Substitutions in a minibinder against the lipase helper protein from Pseudomonadota

Target sequence: MVEDLKQLDLAFHALSDATRRGILDRLSQGPASVSELAKPYHSSLAAIHQHVQVLEASGLVVTEKRGRTRECRISSEAVQRVENWLSERRQHWESRFDRLGKLLESSDSAVNASPSHSLAEGDNS

Starting binder sequence: SSLYNQPNFLYDVLYEYLENLLRELEEKARGVRRIVDARQKSGQPVSAELVSELEIQEAEIREFARMLYQ

The structures here are computed rather than measured, so every effect on binding is a prediction too.

1. With p.Leu25Tyr/p.Glu60Arg, one substitution in each binder helix, predicted affinity is about unchanged. Tyr25 keeps the leucine's contacts with target Trp93 and Phe97 and also reaches Glu94. Arg60 hydrogen-bonds to target His92, but puts a positive charge beside Arg96, where the glutamate makes a salt bridge. Gains and losses may cancel, and the starting sequence remains the best design so far.

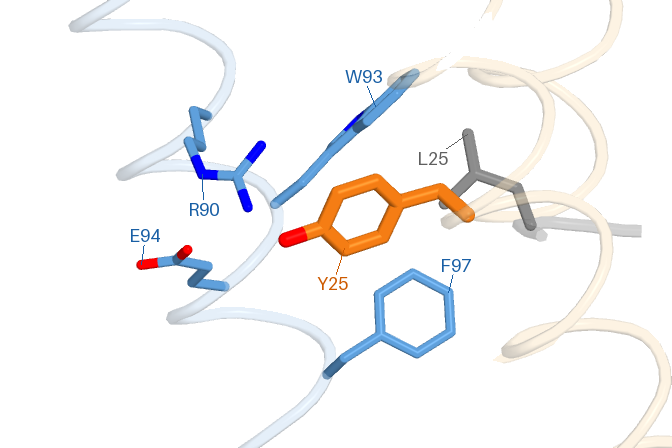
The p.Leu25Tyr site, with the old side chain in gray, the new one in orange, and target Arg90, Trp93, Glu94 and Phe97 in blue. In every panel, a dashed line is a polar contact in that particular model; only those that persist from model to model count as bonds in the text.

2. The pair p.Tyr4Leu/p.Glu53Leu, in the N-terminal loop and helix 2, is expected to enhance affinity greatly. Tyr4 rests on target Val79, whereas Leu4 also reaches Val82 and Glu83. Leu53 stays against target Leu100, giving up the glutamate's salt bridge to Arg96 and contact with Leu103. Elsewhere, binder Tyr11 picks up target Asp25 and Ile74, and binder Asp12 pairs with target Arg21. Leucine may suit both partly nonpolar sites better, but neither substitution can be credited alone. Both are carried forward.

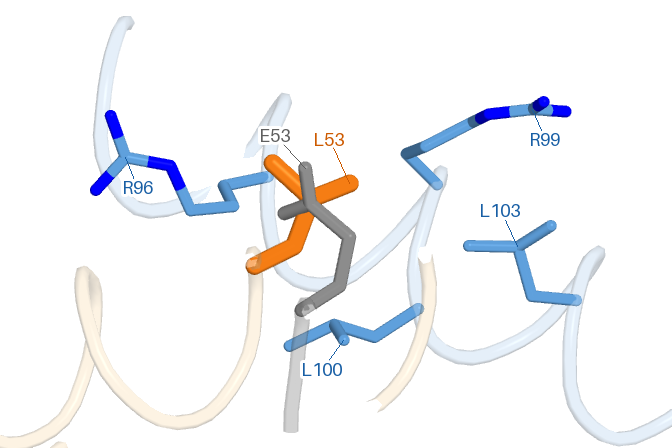
The p.Glu53Leu substitution among target Arg96, Arg99, Leu100 and Leu103.

3. In helix 1, p.Ile35Thr leaves predicted affinity about where it is and is not kept. Threonine lies against target Leu104 just as isoleucine does. Both are branched at the beta carbon, and the smaller residue probably retains enough nonpolar surface for this contact.

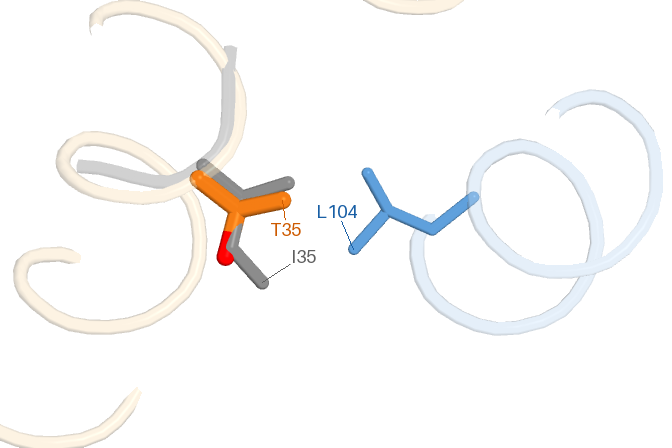
A view of p.Ile35Thr beside target Leu104.

4. With p.Leu21Arg/p.Glu49Lys, in helices 1 and 2 respectively, predicted affinity falls sharply, and the pair is dropped. Binder Leu21 lies along target Arg90; an arginine there pairs with target Glu94 but brings like charges together. Lys49 loses the glutamate's salt bridge to target Arg99, keeps Leu103 and hydrogen-bonds to the Ser125 backbone. Added positive charge facing an arginine-rich helix is a plausible cause, although this variant cannot divide the cost between the two sites.

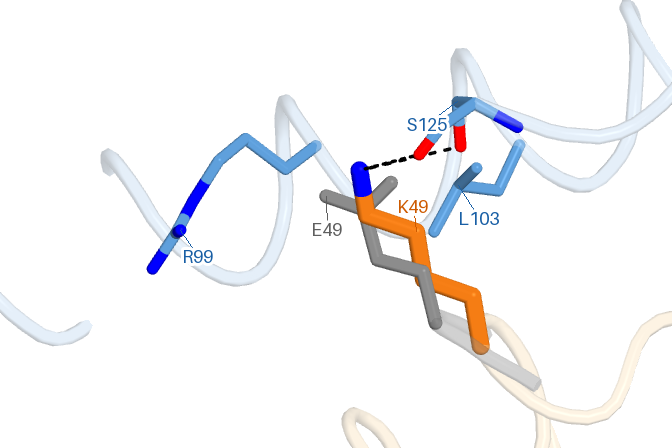
The p.Glu49Lys substitution with target Arg99, Leu103 and Ser125.

5. The helix 2 variant p.Leu54Ile is about level with the best design so far by the score. Leucine only grazes target Leu100, while isoleucine sits more fully against it; elsewhere, binder Leu14 loses contact with target Leu15. Either isomer appears adequate here, and leucine stays.

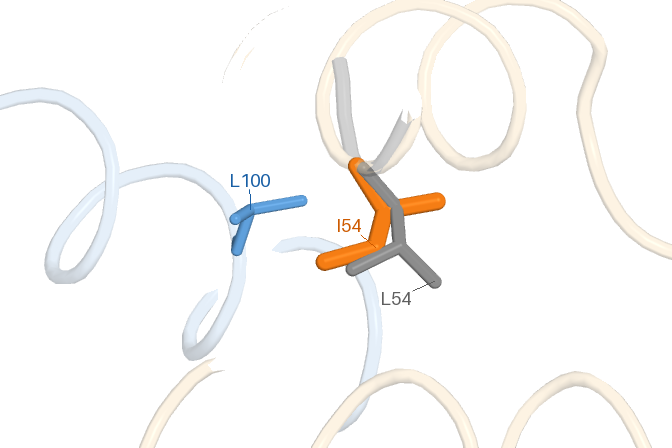
A close view of p.Leu54Ile and target Leu100.

6. Combining p.Leu10Arg/p.Glu60Asp, in the N-terminal loop and helix 2, has little effect on predicted affinity. Arg10 turns a packing contact with target Asp25 into a salt bridge. In the best design so far, binder Glu60 pairs with target Arg89 and Arg96 and hydrogen-bonds to His92 and Trp93, but the shorter aspartate holds only Arg96. The new ion pair may offset the thinner network. Neither substitution is retained.

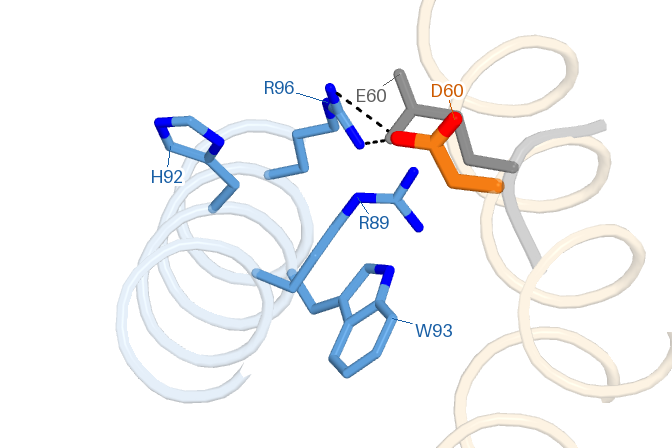
The p.Glu60Asp site with target Arg89, His92, Trp93 and Arg96.

7. Within helix 1, p.Tyr17Gln/p.Val36Tyr is expected to leave affinity much the same. Gln17 gives up the tyrosine's packing and hydrogen bond with target Arg90. Val36 only brushes target Leu104, and the larger Tyr36 finds no lasting partner. The original contacts therefore seem to contribute little, though the pair offers no advantage and is set aside.

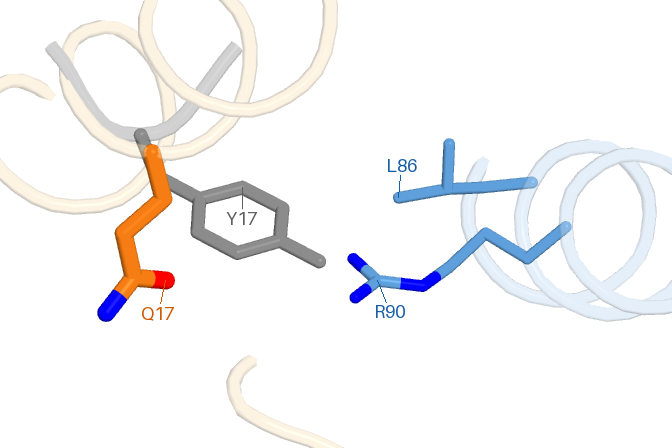
The p.Tyr17Gln substitution near target Leu86 and Arg90.

8. The variant p.Tyr11Gln/p.Leu68Glu, in helices 1 and 2, is inferior by the score and is not kept. Binder Tyr11 spreads over target Leu15, Arg21, Leu24, Asp25 and Ile74. Glutamine preserves the backbone hydrogen bond to Asp25 but otherwise meets only target Gly22. Binder Leu68 covers target Phe12, whereas Glu68 just skims Ser16. Both substitutions remove hydrophobic packing, so either or both could account for the decline.

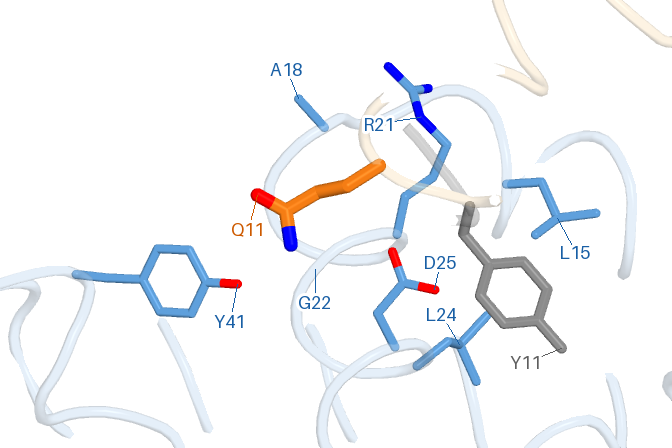
The p.Tyr11Gln site, with target residues including Leu15, Arg21, Gly22, Leu24 and Asp25.

9. Near the binder's N terminus, p.Ser2Asn makes no appreciable difference to predicted affinity. Serine hydrogen-bonds to target Glu83, which asparagine hardly reaches, and the backbone hydrogen bond from binder Leu3 to the same glutamate goes too. Polar contacts at a chain end compete with water, which may be why they seem dispensable. Serine remains.

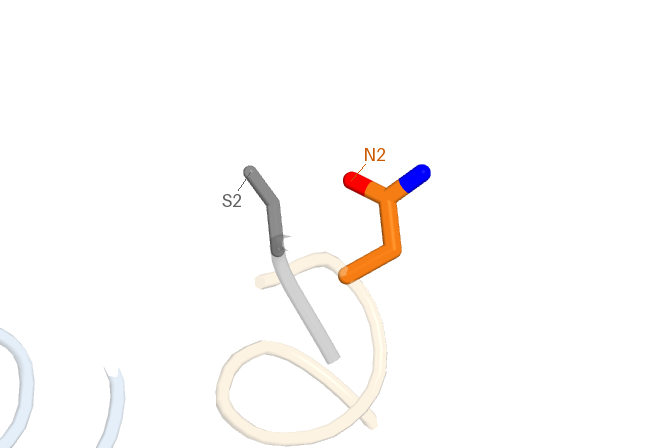
The p.Ser2Asn site, with the old binder laid onto the new pose.

10. With p.Leu10Thr, in the loop just before helix 1, predicted affinity rises. Both side chains lie against target Asp25, and the only other difference is that binder Leu4 loses contact with target Val82, so the contacts do not explain the gain. A small polar residue may be more comfortable than leucine beside a carboxylate, although no new hydrogen bond appears. Thr10 joins Leu4 and Leu53 in the best design so far.

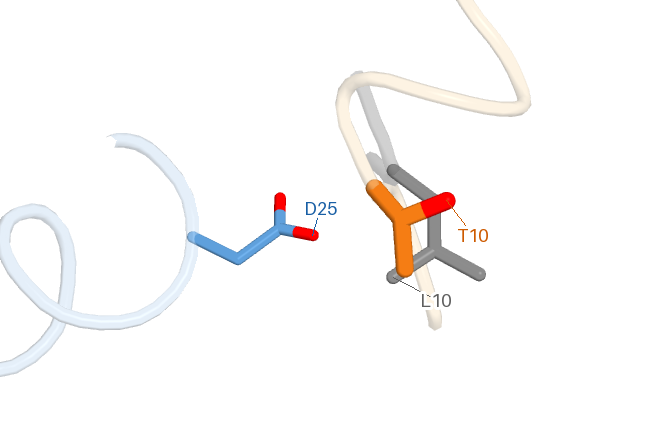
A view of p.Leu10Thr next to target Asp25.

11. The helix 1 substitution p.Lys28Trp is expected to reduce affinity, so lysine stays. Both residues lie against target Phe97, lysine presumably through its methylene chain. With tryptophan present, binder Leu21 shifts from target Arg90 to Trp93. The bulky indole may disturb the local fit, but the contacts alone give no clear reason for the loss.

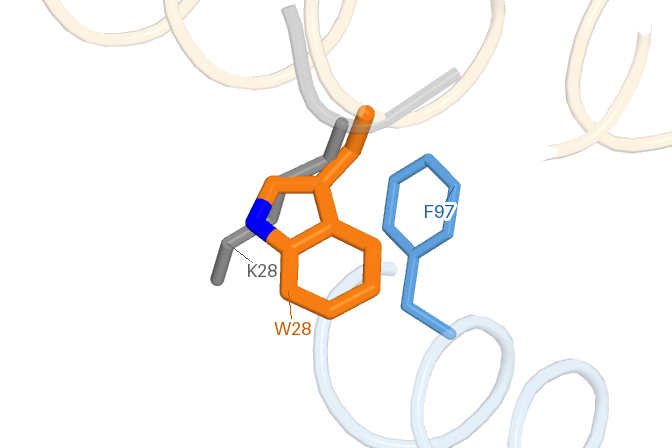
The p.Lys28Trp substitution beside target Phe97.

12. For p.Tyr15Asp, also in helix 1, predicted affinity holds roughly steady. The tyrosine covers target Leu15, Ser16 and Arg21, while aspartate keeps only Arg21 and forms a salt bridge with it. Charge pairing may make up for the lost ring surface. The substitution is not carried forward.

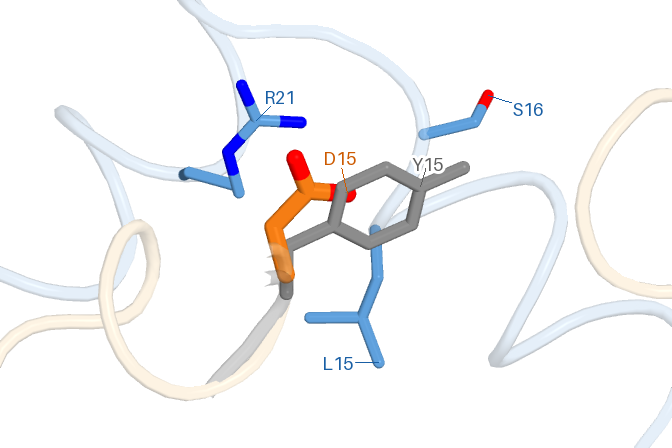
The p.Tyr15Asp site with target Leu15, Ser16 and Arg21.

13. In the loop joining the binder's helices, p.Pro45Leu/p.Ser47Gln is neither clearly superior nor inferior by the score. Proline rests on target Val111, whereas leucine makes only glancing contact with Val111 and Ser107. Gln47 firms up the serine's faint contact with target Ser107 and hydrogen-bonds to Ser106 and the Leu103 backbone. This may be an even trade, or the loop may matter little; neither substitution is kept.

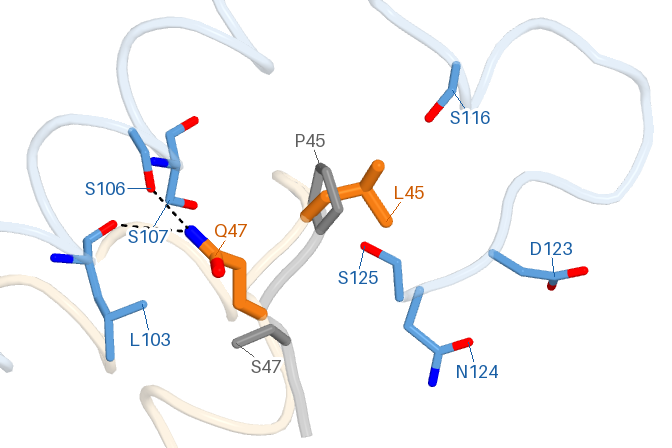
The p.Pro45Leu/p.Ser47Gln pair, with target residues including Leu103, Ser106 and Ser107.

14. With p.Leu18Ala/p.Ile35Val, both in helix 1, predicted affinity scarcely moves. Ala18 loses target Phe12 but still meets Leu86, and Val35 keeps the isoleucine's contact with target Leu104, as threonine does. New packing elsewhere, including binder Tyr11 on target Val79 and binder Leu21 on target Trp93, may compensate for the smaller side chains. The best design so far stands.

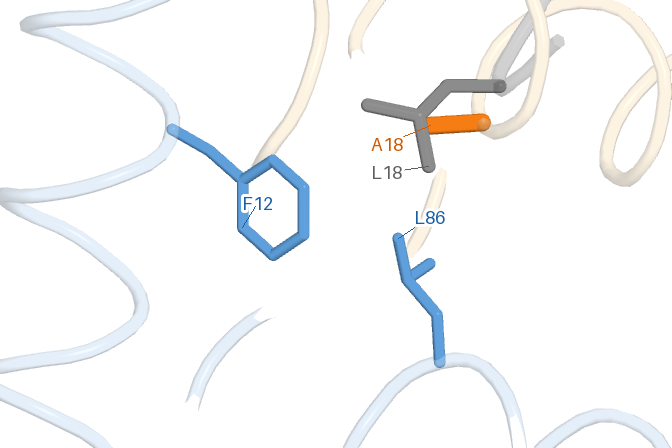
The p.Leu18Ala substitution with target Phe12 and Leu86.

15. The connecting-loop substitution p.Gln44Asn is essentially neutral by the score and is not retained. Glutamine only just reaches His117, in a target loop, and the shorter asparagine has no persistent contact. There is probably little to lose at this edge of the interface.

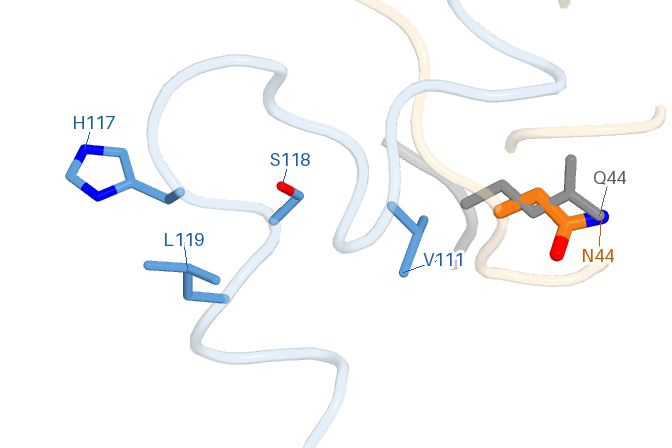
The p.Gln44Asn site near target Val111, His117, Ser118 and Leu119.

16. In helix 2, p.Glu49Gln leaves predicted affinity about the same, and glutamate stays. The amide keeps the contact with target Leu103 but cannot form the salt bridge to Arg99. Losing that bridge is thus unlikely to explain variant 4 by itself, which points instead to the arginine at binder position 21, the lysine at 49, or both.

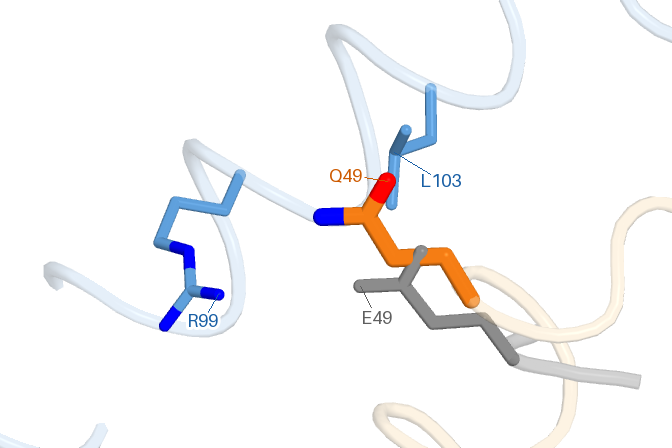
A view of p.Glu49Gln with target Arg99 and Leu103.

17. The helix 2 pair p.Glu49Asn/p.Leu53Ile is on a par with the best design so far by the score. Asn49 loses the bridge to target Arg99 and most of the contact with Leu103. Ile53 lies against target Arg96, Arg99 and Leu100, as Leu53 now does, suggesting that either aliphatic shape suits the target leucine and the arginine stems around it. The pair is not adopted.

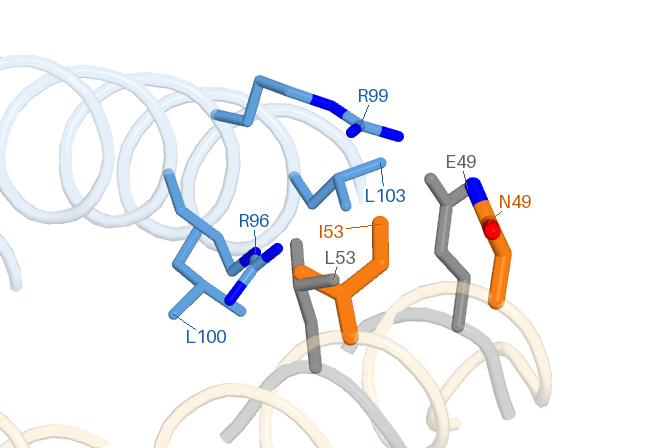
The p.Glu49Asn/p.Leu53Ile pair among target Arg96, Arg99, Leu100 and Leu103.

18. Late in helix 2, p.Met67Leu is expected to have little effect on affinity. Methionine sits on target Leu8 and Phe12; leucine keeps both and adds Asp9 and Trp85. Either side chain probably covers this largely hydrophobic patch well enough, and having more neighbors need not mean a better fit. Methionine remains.

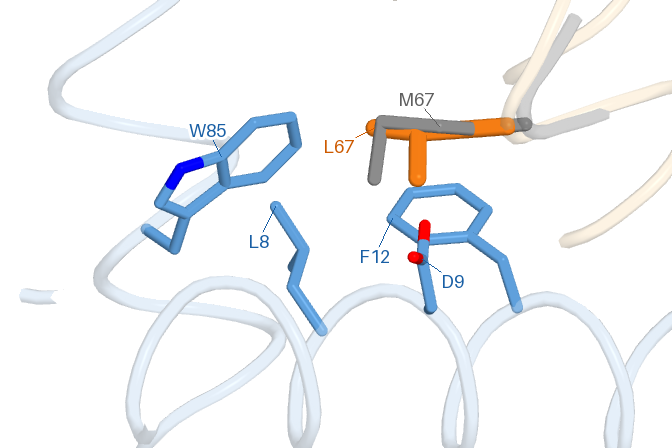
The p.Met67Leu site with target Leu8, Asp9, Phe12 and Trp85.

19. With p.Ile56Asp, in helix 2, predicted affinity is about unchanged. Aspartate converts the isoleucine's marginal contact with target Arg96 into a salt bridge. However, binder Gln57 loses its hydrogen bond to that arginine, and binder Tyr17 loses its own to target Arg90. The new interaction may simply replace existing ones, and it is not kept.

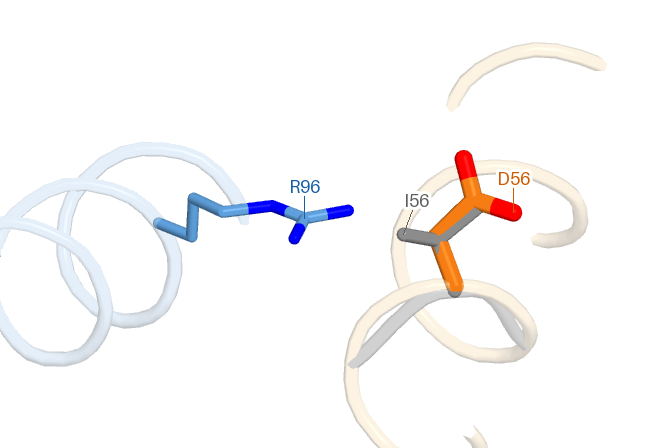
The p.Ile56Asp substitution beside target Arg96.

The best design overall carries p.Tyr4Leu/p.Leu10Thr/p.Glu53Leu. It is far superior to the starting design by the score, and its interface is predicted with confidence.

Final binder sequence: SSLLNQPNFTYDVLYEYLENLLRELEEKARGVRRIVDARQKSGQPVSAELVSLLEIQEAEIREFARMLYQ

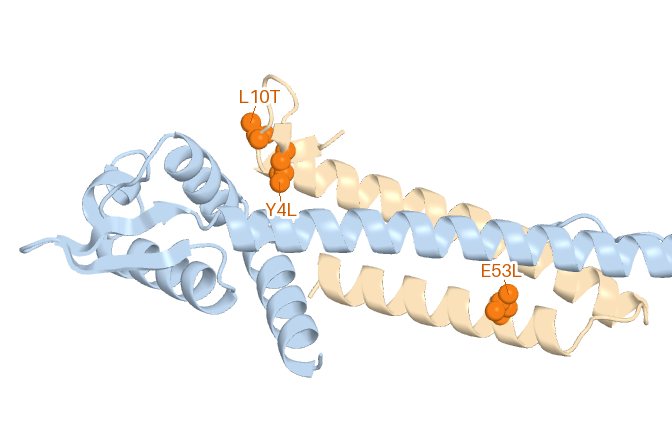
The whole final complex, with the target in pale blue, the binder in pale orange and the side chains that differ from the start as orange spheres.

Against this target, the predictions favor aliphatic side chains at binder positions 4 and 53, facing target Val79 and Leu100 respectively. The two leucines are supported only as a pair, and isoleucine also appears acceptable at 53. At binder position 10, beside target Asp25, threonine is preferred to leucine. Binder Tyr11, on the patch around target Leu15 and Leu24, and binder Leu68, on target Phe12, are best kept aromatic and aliphatic, since predicted affinity falls when they become glutamine and glutamate together.

Along the target helix from Arg89 to Leu104, the modeled interface combines packing by binder Leu21, Leu25, Lys28, Leu50 and Leu54 with polar contacts from Arg39, Gln57 and Glu60, though not all of these are tested by substitution. The predictions argue against placing positive charges at binder positions 21 and 49 together, and against tryptophan at 28.

There is more latitude at binder positions 2, 15, 35, 44, 54, 56 and 67, and a neutral amide is tolerated at 49. Extra salt bridges bring no clear predicted gain where they come with the loss of other contacts. Overall, the predictions favor a binder that keeps the target's hydrophobic patches covered, sets a small polar residue beside target Asp25, and limits positive charge opposite target Arg90 and Arg99.